The target is the YkgJ family cysteine cluster protein from Pyrolobus fumarii.

Target sequence: MVHMPCRLYGCEKCCYETRMPLTRSDMERLENLGYSRDYFAICDDAECRLRNIEGHCVFLEPGEGCRIYPQRPLGCRIYPVICVEGEGLAVDAYCPIAHLALHLLEARQDLVKRIALVITREYGVPCPARIVGIVHTG

Starting nanobody (VHH), numbered sequentially along the chain: QVQLQESGGGLVQAGGSLRLSCAASGSTSGINSMGWYRQAPGKQREFVAISMPRRTDYAGSVKGRFTISRDNAKNTVYLQMNSLEPEDTAVYYCNVDKGVVLYWGQGTQVTVSA

Predicted structure:
Amino acid sequence: MVHMPCRLYGCEKCCYETRMPLTRSDMERLENLGYSRDYFAICDDAECRLRNIEGHCVFLEPGEGCRIYPQRPLGCRIYPVICVEGEGLAVDAYCPIAHLALHLLEARQDLVKRIALVITREYGVPCPARIVGIVHTG
Amino acid sequence: QVQLQESGGGLVQAGGSLRLSCAASGSTSGINSMGWYRQAPGKQREFVAISMPRRTDYAGSVKGRFTISRDNAKNTVYLQMNSLEPEDTAVYYCNVDKGVVLYWGQGTQVTVSA
Repeated sequence: MVHMPCRLYGCEKCCYETRMPLTRSDMERLENLGYSRDYFAICDDAECRLRNIEGHCVFLEPGEGCRIYPQRPLGCRIYPVICVEGEGLAVDAYCPIAHLALHLLEARQDLVKRIALVITREYGVPCPARIVGIVHTG
Repeated sequence: QVQLQESGGGLVQAGGSLRLSCAASGSTSGINSMGWYRQAPGKQREFVAISMPRRTDYAGSVKGRFTISRDNAKNTVYLQMNSLEPEDTAVYYCNVDKGVVLYWGQGTQVTVSA
């Protein structure tokens, strides 16, 4: 299982104003923890995403971190790594550990392959196992 | 899947203006940020501007000359480019962030003649 080390650096930045898409596996896992879907997700005809309360993720305890850190949705676990559709893995410059995440990917080709495969499978978009670099999303 | 269509590129004299548009279609729910990058011949793609739900940001080289704006009802982002210089010549790409996946358009050519 792949986890980026946001908790080690005490960063909660990506948990504010989140729009993290939830996979079917994410929703099943959170429901098995005892949370109702209406508590943690906003869904439309096509997709579900994490719910915010007062400007931050419903699972964030401000100053204390994510209450479900080991069970975070897939996108939260791999962030700041994201996929440029059809091109490969990139790192979001918005995250204060972006350069650390990039160095990790550059050192671990097995991790690049694993993350690209998981994104392709879970989100159904083509994600080649290569490094694009750093991008701005936030 | 998200499809992006850029428009508004073309040839303009130095000092002139252009307005680029990028419309997103397909699975557009959950779009977080929309932005613009550009790529000049022989160079890497570089950041130009980004519109997020509560803020915008610009590359230093375009700040004060370019303005990004967004119509969320139409899922369309615009780039108003004023005081164009020959160094702004590039293919301009729209991008869209949906959390884990970032989508790119096919690009629109902007050429600024001296």

Every structure described here, and every gain, loss or lack of change, is a computational estimate rather than a measurement.

Trial 1 is G99L+V100Y+L102R, all in the binder's CDR3. G99 only grazes target P21 and I82. V100 rests against target P21, I119 and Y123, and L102 against V84 and V135. Both also make backbone hydrogen bonds to the target's C83, and L102 to E85 as well. The variant ranks far lower than the starting design and is dropped. It cannot be placed reliably on the target. Added bulk and a charge in a largely nonpolar site are plausible causes, but no single replacement can be blamed.

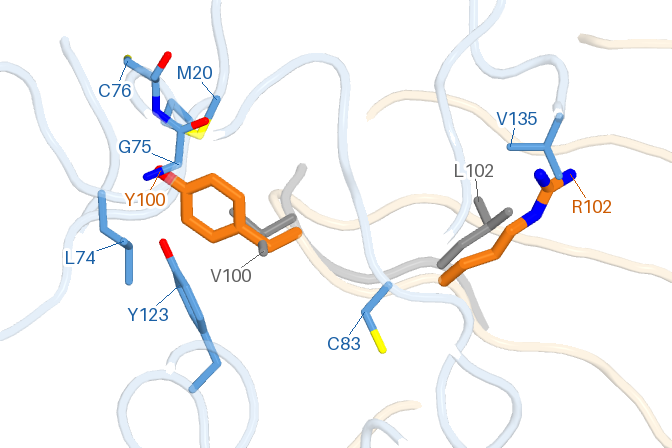
V100Y and L102R, overlaid on the earlier pose near target C83, Y123 and V135, with old side chains gray, new ones orange and target residues blue. Only one of the repeated predictions is pictured each time, with dashes for its possible hydrogen bonds; the discussion ignores those that don't recur across predictions.

Trial 2 is G30F in CDR1, where the glycine makes only faint contact with target R19 and R49. This is predicted to strengthen binding, and it becomes the best design so far. F30 lies against target I42, C43, D44, E47, C48 and R49, and makes a backbone hydrogen bond to R49. The ring probably covers surface that glycine left open, outweighing the loss of a hydrogen bond from binder R55 to target G138.

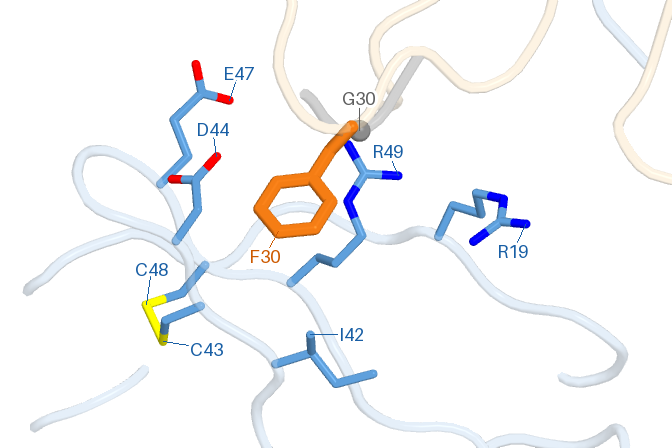
G30F beside target I42, C43, D44, E47, C48 and R49.

Trial 3 makes P53I in CDR2, replacing a proline that leans on target R19. The ranking is essentially unchanged, so the proline stays. Isoleucine touches the same arginine, which suggests that either nonpolar side chain can sit along its aliphatic stem.

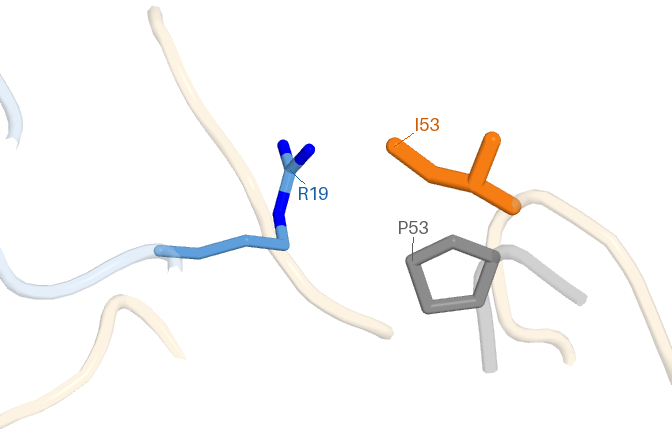
P53I next to target R19.

Trial 4, S29P, replaces a CDR1 serine that hydrogen bonds to target D44. It ranks level with the best design so far and is not kept. Proline has no hydroxyl to offer, but it contacts target D44 and E47, while binder F47 loses touch with target H136. The new surface contact may roughly balance what is given up.

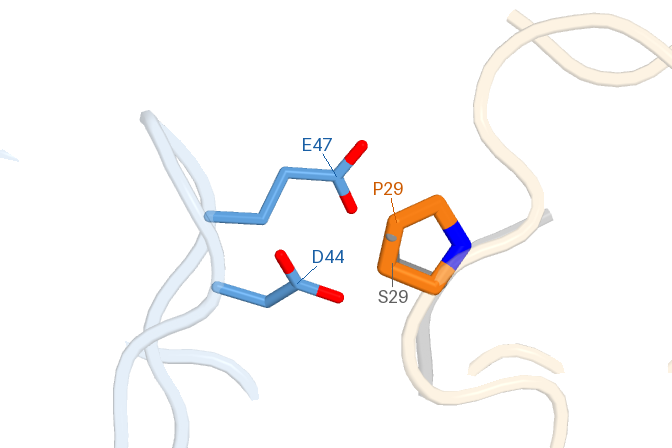
S29P with target D44 and E47.

Trial 5 is G99L alone, at the CDR3 glycine that lightly brushes target P21 and I82. The variant underperforms in silico, and G99 is retained. Leucine reaches target R19, M20 and P21, so the added contacts do not explain the decline. The loop may need glycine's small size or backbone freedom to settle against the target.

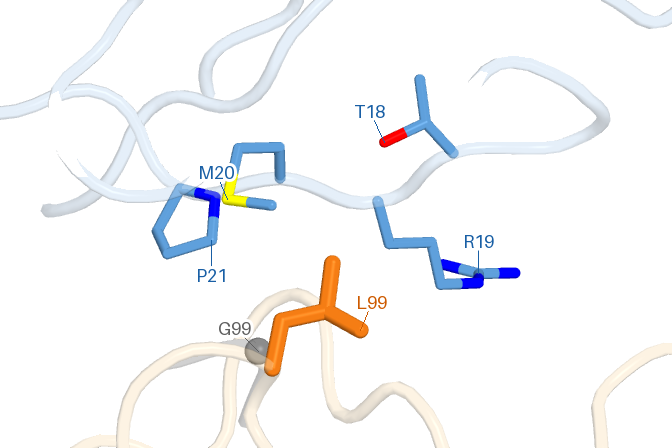
G99L near target T18, R19, M20 and P21.

Trial 6 combines S27Y+P53I+V101L, one in each CDR. S27 is just within reach of target E47, P53 contacts target R19, and V101 sits against target E85 and V125. The result is expected to be a much weaker binder and is discarded. No dependable bound structure emerges. Since P53I was neutral alone, suspicion falls on the larger side chains at 27 and 101, or on the combination.

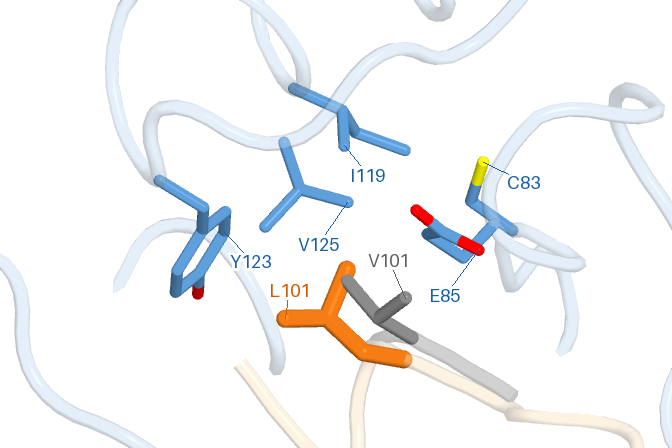
V101L among target C83, E85, I119, Y123 and V125.

Trial 7 is Y103G, which removes a CDR3 ring that lies against target E85. It ranks worse, so the tyrosine remains. Glycine keeps no steady contact with the target, and the neighbouring binder residue L102 loses its contact with target V135. The side chain at 103 may both cover E85 and help hold this stretch of CDR3 in position.

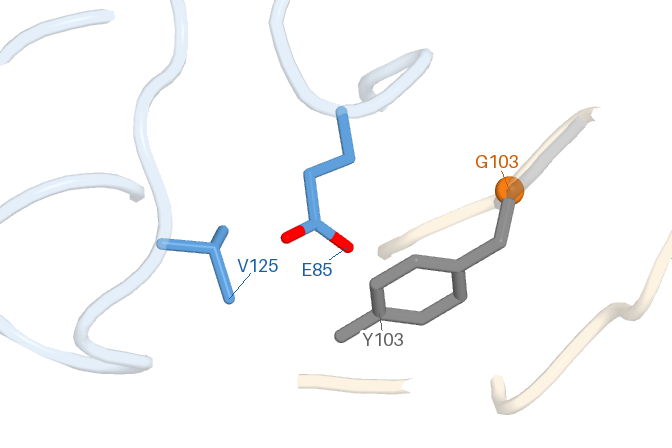
Y103G beside target E85 and V125.

Trial 8 makes Y103F at the same tyrosine, again the one resting on target E85. Predicted binding is about the same, and the replacement is not adopted. Phenylalanine preserves the contact with E85, so the tyrosine's hydroxyl appears to contribute little.

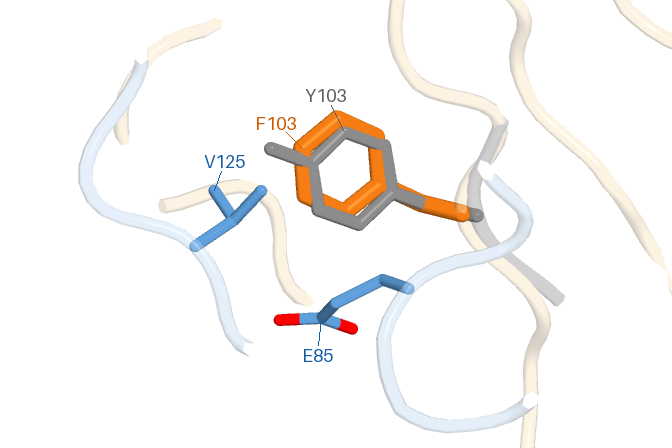
Y103F with target E85 and V125.

Trial 9 is F30G+D97N+K98R. F30 covers the target patch formed by I42, C43, D44, E47, C48 and R49. In CDR3, D97 touches target T137 and K98 forms a salt bridge with target E47. The variant ranks about even with the best design so far, which stays in place. G30 gives up most of the ring's contacts, and binder N32 loses target R19. However, N97 adds hydrogen bonds to the backbone and side chain of T137, and R98 keeps the salt bridge. The CDR3 replacements may offset the missing ring, though their separate effects are unknown.

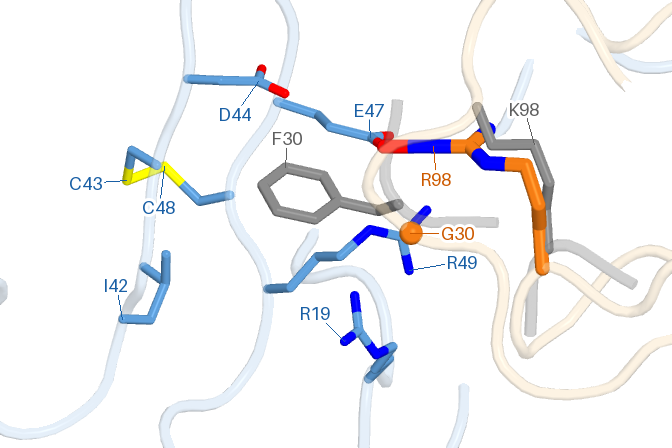
F30G and K98R near target R19, D44, E47 and R49.

Trial 10 puts glycine into each CDR with F30G+M52G+V101G. F30 occupies the same patch around target I42 to R49, M52 contacts target G138, and V101 contacts target E85 and V125. This variant outperforms the best design so far by a wide margin in silico, and all three replacements are carried forward.

The glycines themselves hardly reach the target. Elsewhere, binder S33 now sits against target G138 and hydrogen bonds to its backbone, and binder S29 gains a hydrogen bond to target E47, while binder V100 loses target I119. Removing bulk may let the loops fit more closely, particularly around the target's C-terminal end. No replacement can be credited individually, although trial 2 makes the loss of F30 an unlikely source of the gain.

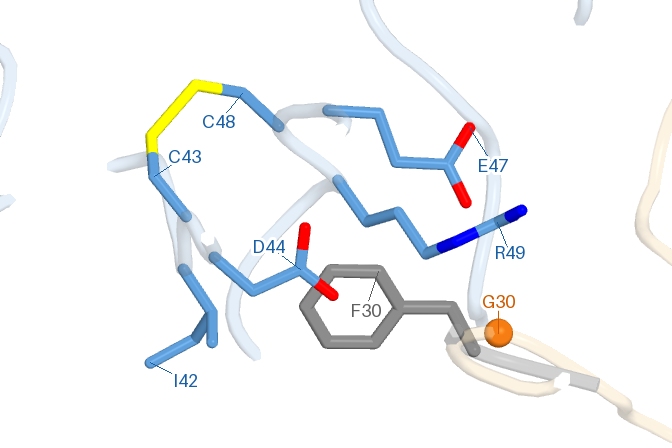
F30G beside target I42, C43, D44, E47, C48 and R49.

Trial 11 is G99D, at the CDR3 glycine that still skims target P21 and I82. It is predicted to weaken binding sharply and is set aside. The modelling finds no convincing bound arrangement. A carboxylate may be poorly suited to these nonpolar neighbours, but since leucine also ranked lower, the simpler inference is that this position needs glycine's compactness or flexibility.

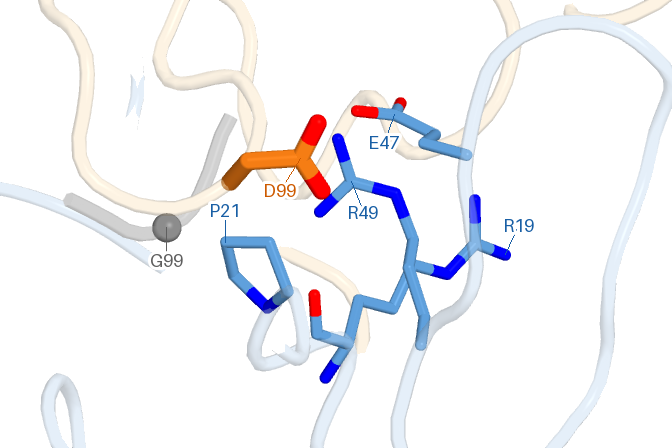
G99D overlaid on the earlier pose, near target R19, P21, E47 and R49.

Trial 12 makes V100K. This CDR3 valine contacts target P21 and Y123 and pairs its backbone with that of target C83. The variant ranks much lower, so V100 is kept. Its position on the target is too uncertain to read contacts from. A long, charged side chain probably fits badly where a compact hydrophobic one sat, and could disturb the backbone pairing.

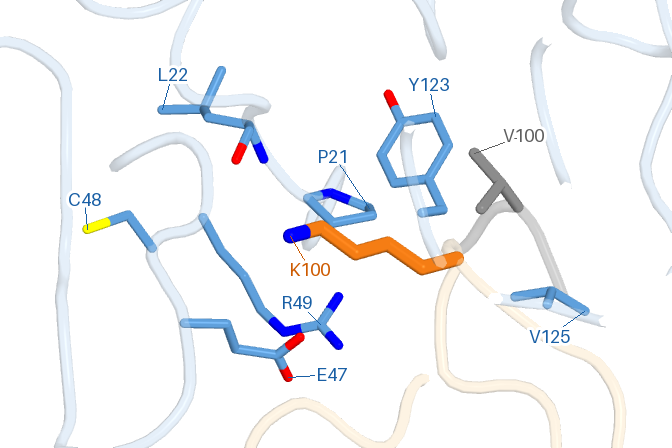
V100K overlaid on the earlier pose, near target P21, Y123 and V125.

Trial 13 is G52T, at a CDR2 glycine with only marginal contact to target G138. A far weaker binder is expected, and the glycine stays. Threonine does touch G138, but binder S33 loses its contact and hydrogen bond there and bonds to the backbone of target T137 instead. Binder R54 also trades its backbone-to-backbone hydrogen bond with G138 for a different one. The side chain seems to crowd the target's terminus out of its previous arrangement, consistent with M52G having helped in trial 10.

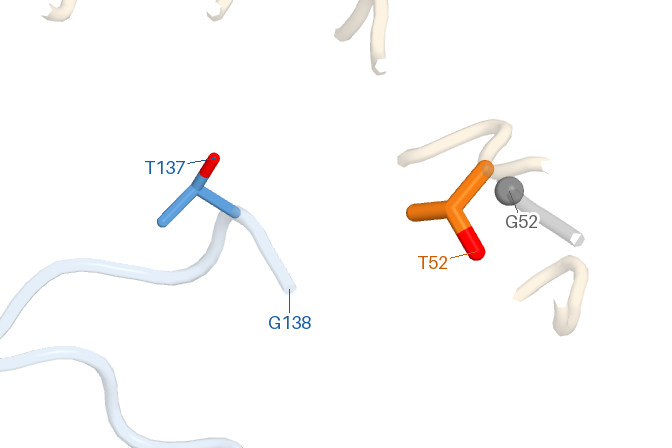
G52T next to target T137 and G138.

Trial 14 is L102P in CDR3. The leucine nestles against target I82, V84 and V135, and its backbone hydrogen bonds to target C83 and E85. The variant underperforms severely in silico and is not kept. No trustworthy complex is predicted. Proline lacks a backbone NH and restricts the chain's shape, so it likely breaks the pairing with the target's strand.

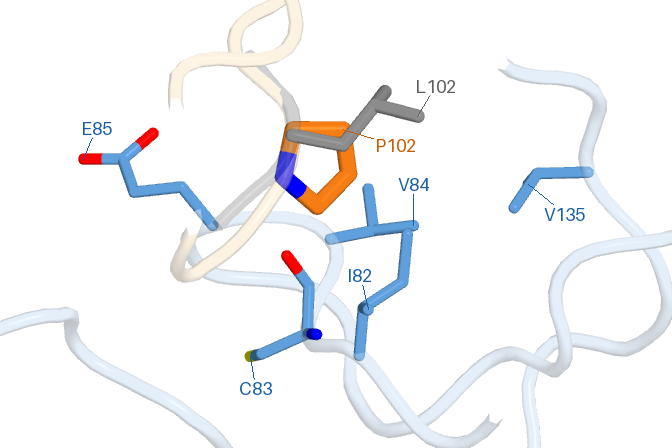
L102P overlaid on the earlier pose, with target I82, C83, V84, E85 and V135.

Trial 15 makes L102F, replacing the same leucine with its contacts to target I82, V84 and V135 and its backbone bonds to C83 and E85. It ranks higher and becomes the best design so far. Phenylalanine keeps all of these interactions and probably fills the hydrophobic patch more fully. Binder V100 regains target I119 but loses P21. The gain comes despite losing the hydrogen bond from binder S29 to target E47 and the salt bridge from binder R45 to target E87.

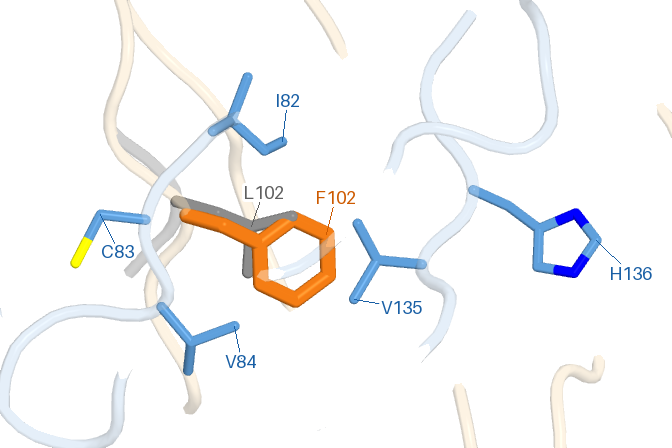
L102F among target I82, C83, V84, V135 and H136.

Trial 16 is Y103R, at the CDR3 tyrosine lying along target E85. There is no appreciable change in predicted binding, so Y103 stays. Arginine keeps the contact and adds a salt bridge to E85, and binder K98 forms one with target E47. Such charge pairs may yield little overall because the charged groups already interact well with water.

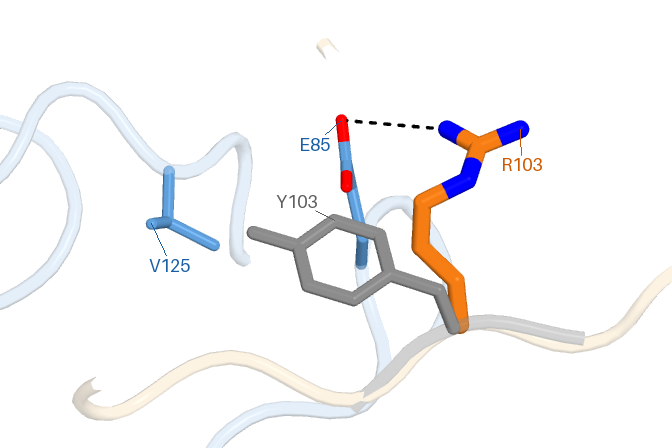
Y103R with target E85 and V125.

Trial 17 makes Y103V, replacing that same ring next to target E85. This is predicted to weaken binding and is not carried forward. Valine still touches E85, and binder V100 recovers target P21, so the contacts alone do not account for the drop. With glycine also lower, and phenylalanine and arginine neutral, the position seems to need a large side chain with some reach.

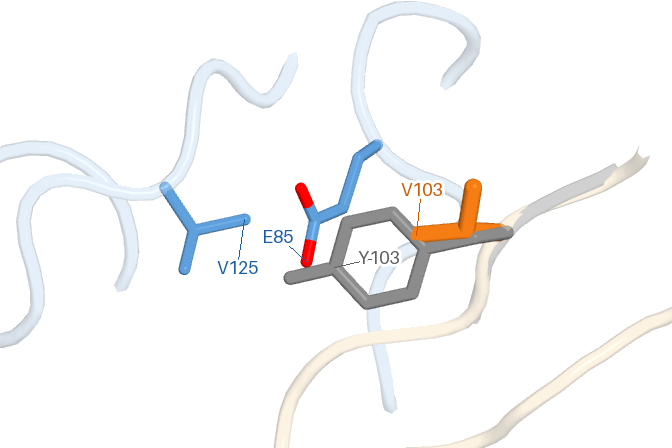
Y103V beside target E85 and V125.

Trial 18 is R55F in CDR2. The arginine lies against target Y94 and G138 and hydrogen bonds to the backbone of target T137. The variant ranks far worse, and R55 is retained. Phenylalanine still contacts Y94 and G138 and makes a backbone hydrogen bond with G138, but the bond to T137 is gone. Binder R54 also loses target C14, while binder S33 gains a contact with T137. Arginine's hydrogen bonding, and perhaps its positive charge near the target's C-terminus, appear to supply something a ring cannot.

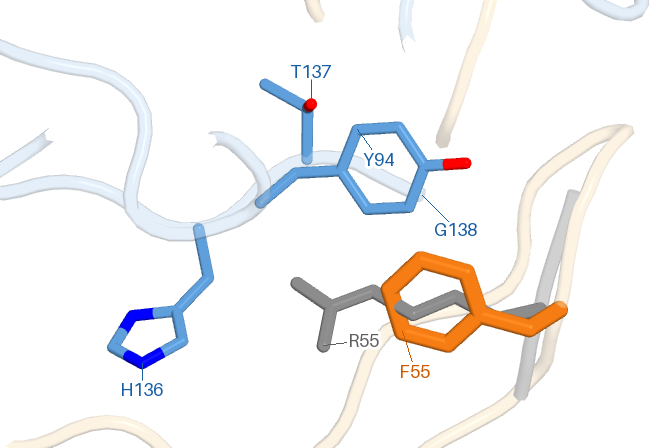
R55F near target Y94, H136, T137 and G138.

The best design overall comes from trial 15 and carries M52G+V101G+L102F, with position 30 back to its original glycine. It ranks far higher than the starting nanobody, and its interface is predicted with confidence.

Final sequence: QVQLQESGGGLVQAGGSLRLSCAASGSTSGINSMGWYRQAPGKQREFVAISGPRRTDYAGSVKGRFTISRDNAKNTVYLQMNSLEPEDTAVYYCNVDKGVGFYWGQGTQVTVSA

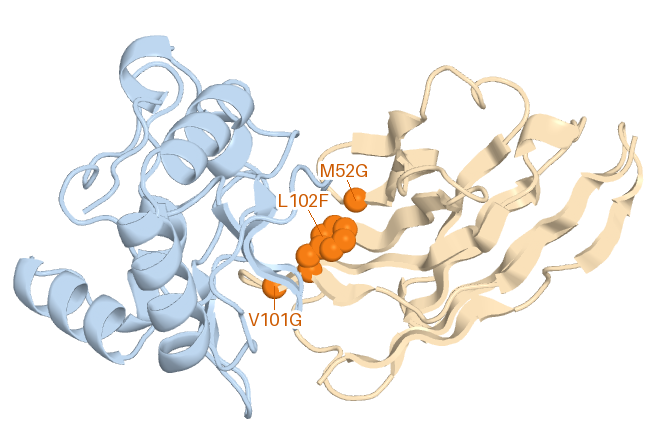
The final complex, with the target pale blue, the binder pale orange and the side chains that differ from the start as orange spheres.

The predictions favor a binder that holds this target in two main regions. In the first, CDR3 pairs its backbone with target C83 and E85. This favors a compact hydrophobic residue at binder position 100, facing target I119 and Y123, and a larger one at 102, where phenylalanine outranks leucine against target I82, V84 and V135. Glycine is preferred at 99, and tyrosine, phenylalanine or arginine serves at 103. Glycine at 101 belongs to the best design but was never tested alone.

The second region is the target's C-terminal end, H136 to G138, held by binder S33, Y37, F47, I50, R54, R55 and D97. Here the predictions favor hydrogen bonds to the target's backbone, with glycine at binder position 52 to leave room and arginine at 55. Binder positions 29 and 53 tolerated the replacements tried, and a ring at 30 helped in the starting design but is not needed for the top ranking.

The changes to avoid, by these predictions, are leucine or aspartate at binder position 99, lysine at 100, proline at 102, a small residue at 103, threonine at 52 and phenylalanine at 55. Extra contacts or salt bridges are no guarantee of a better ranking, and making room can be as useful as filling it.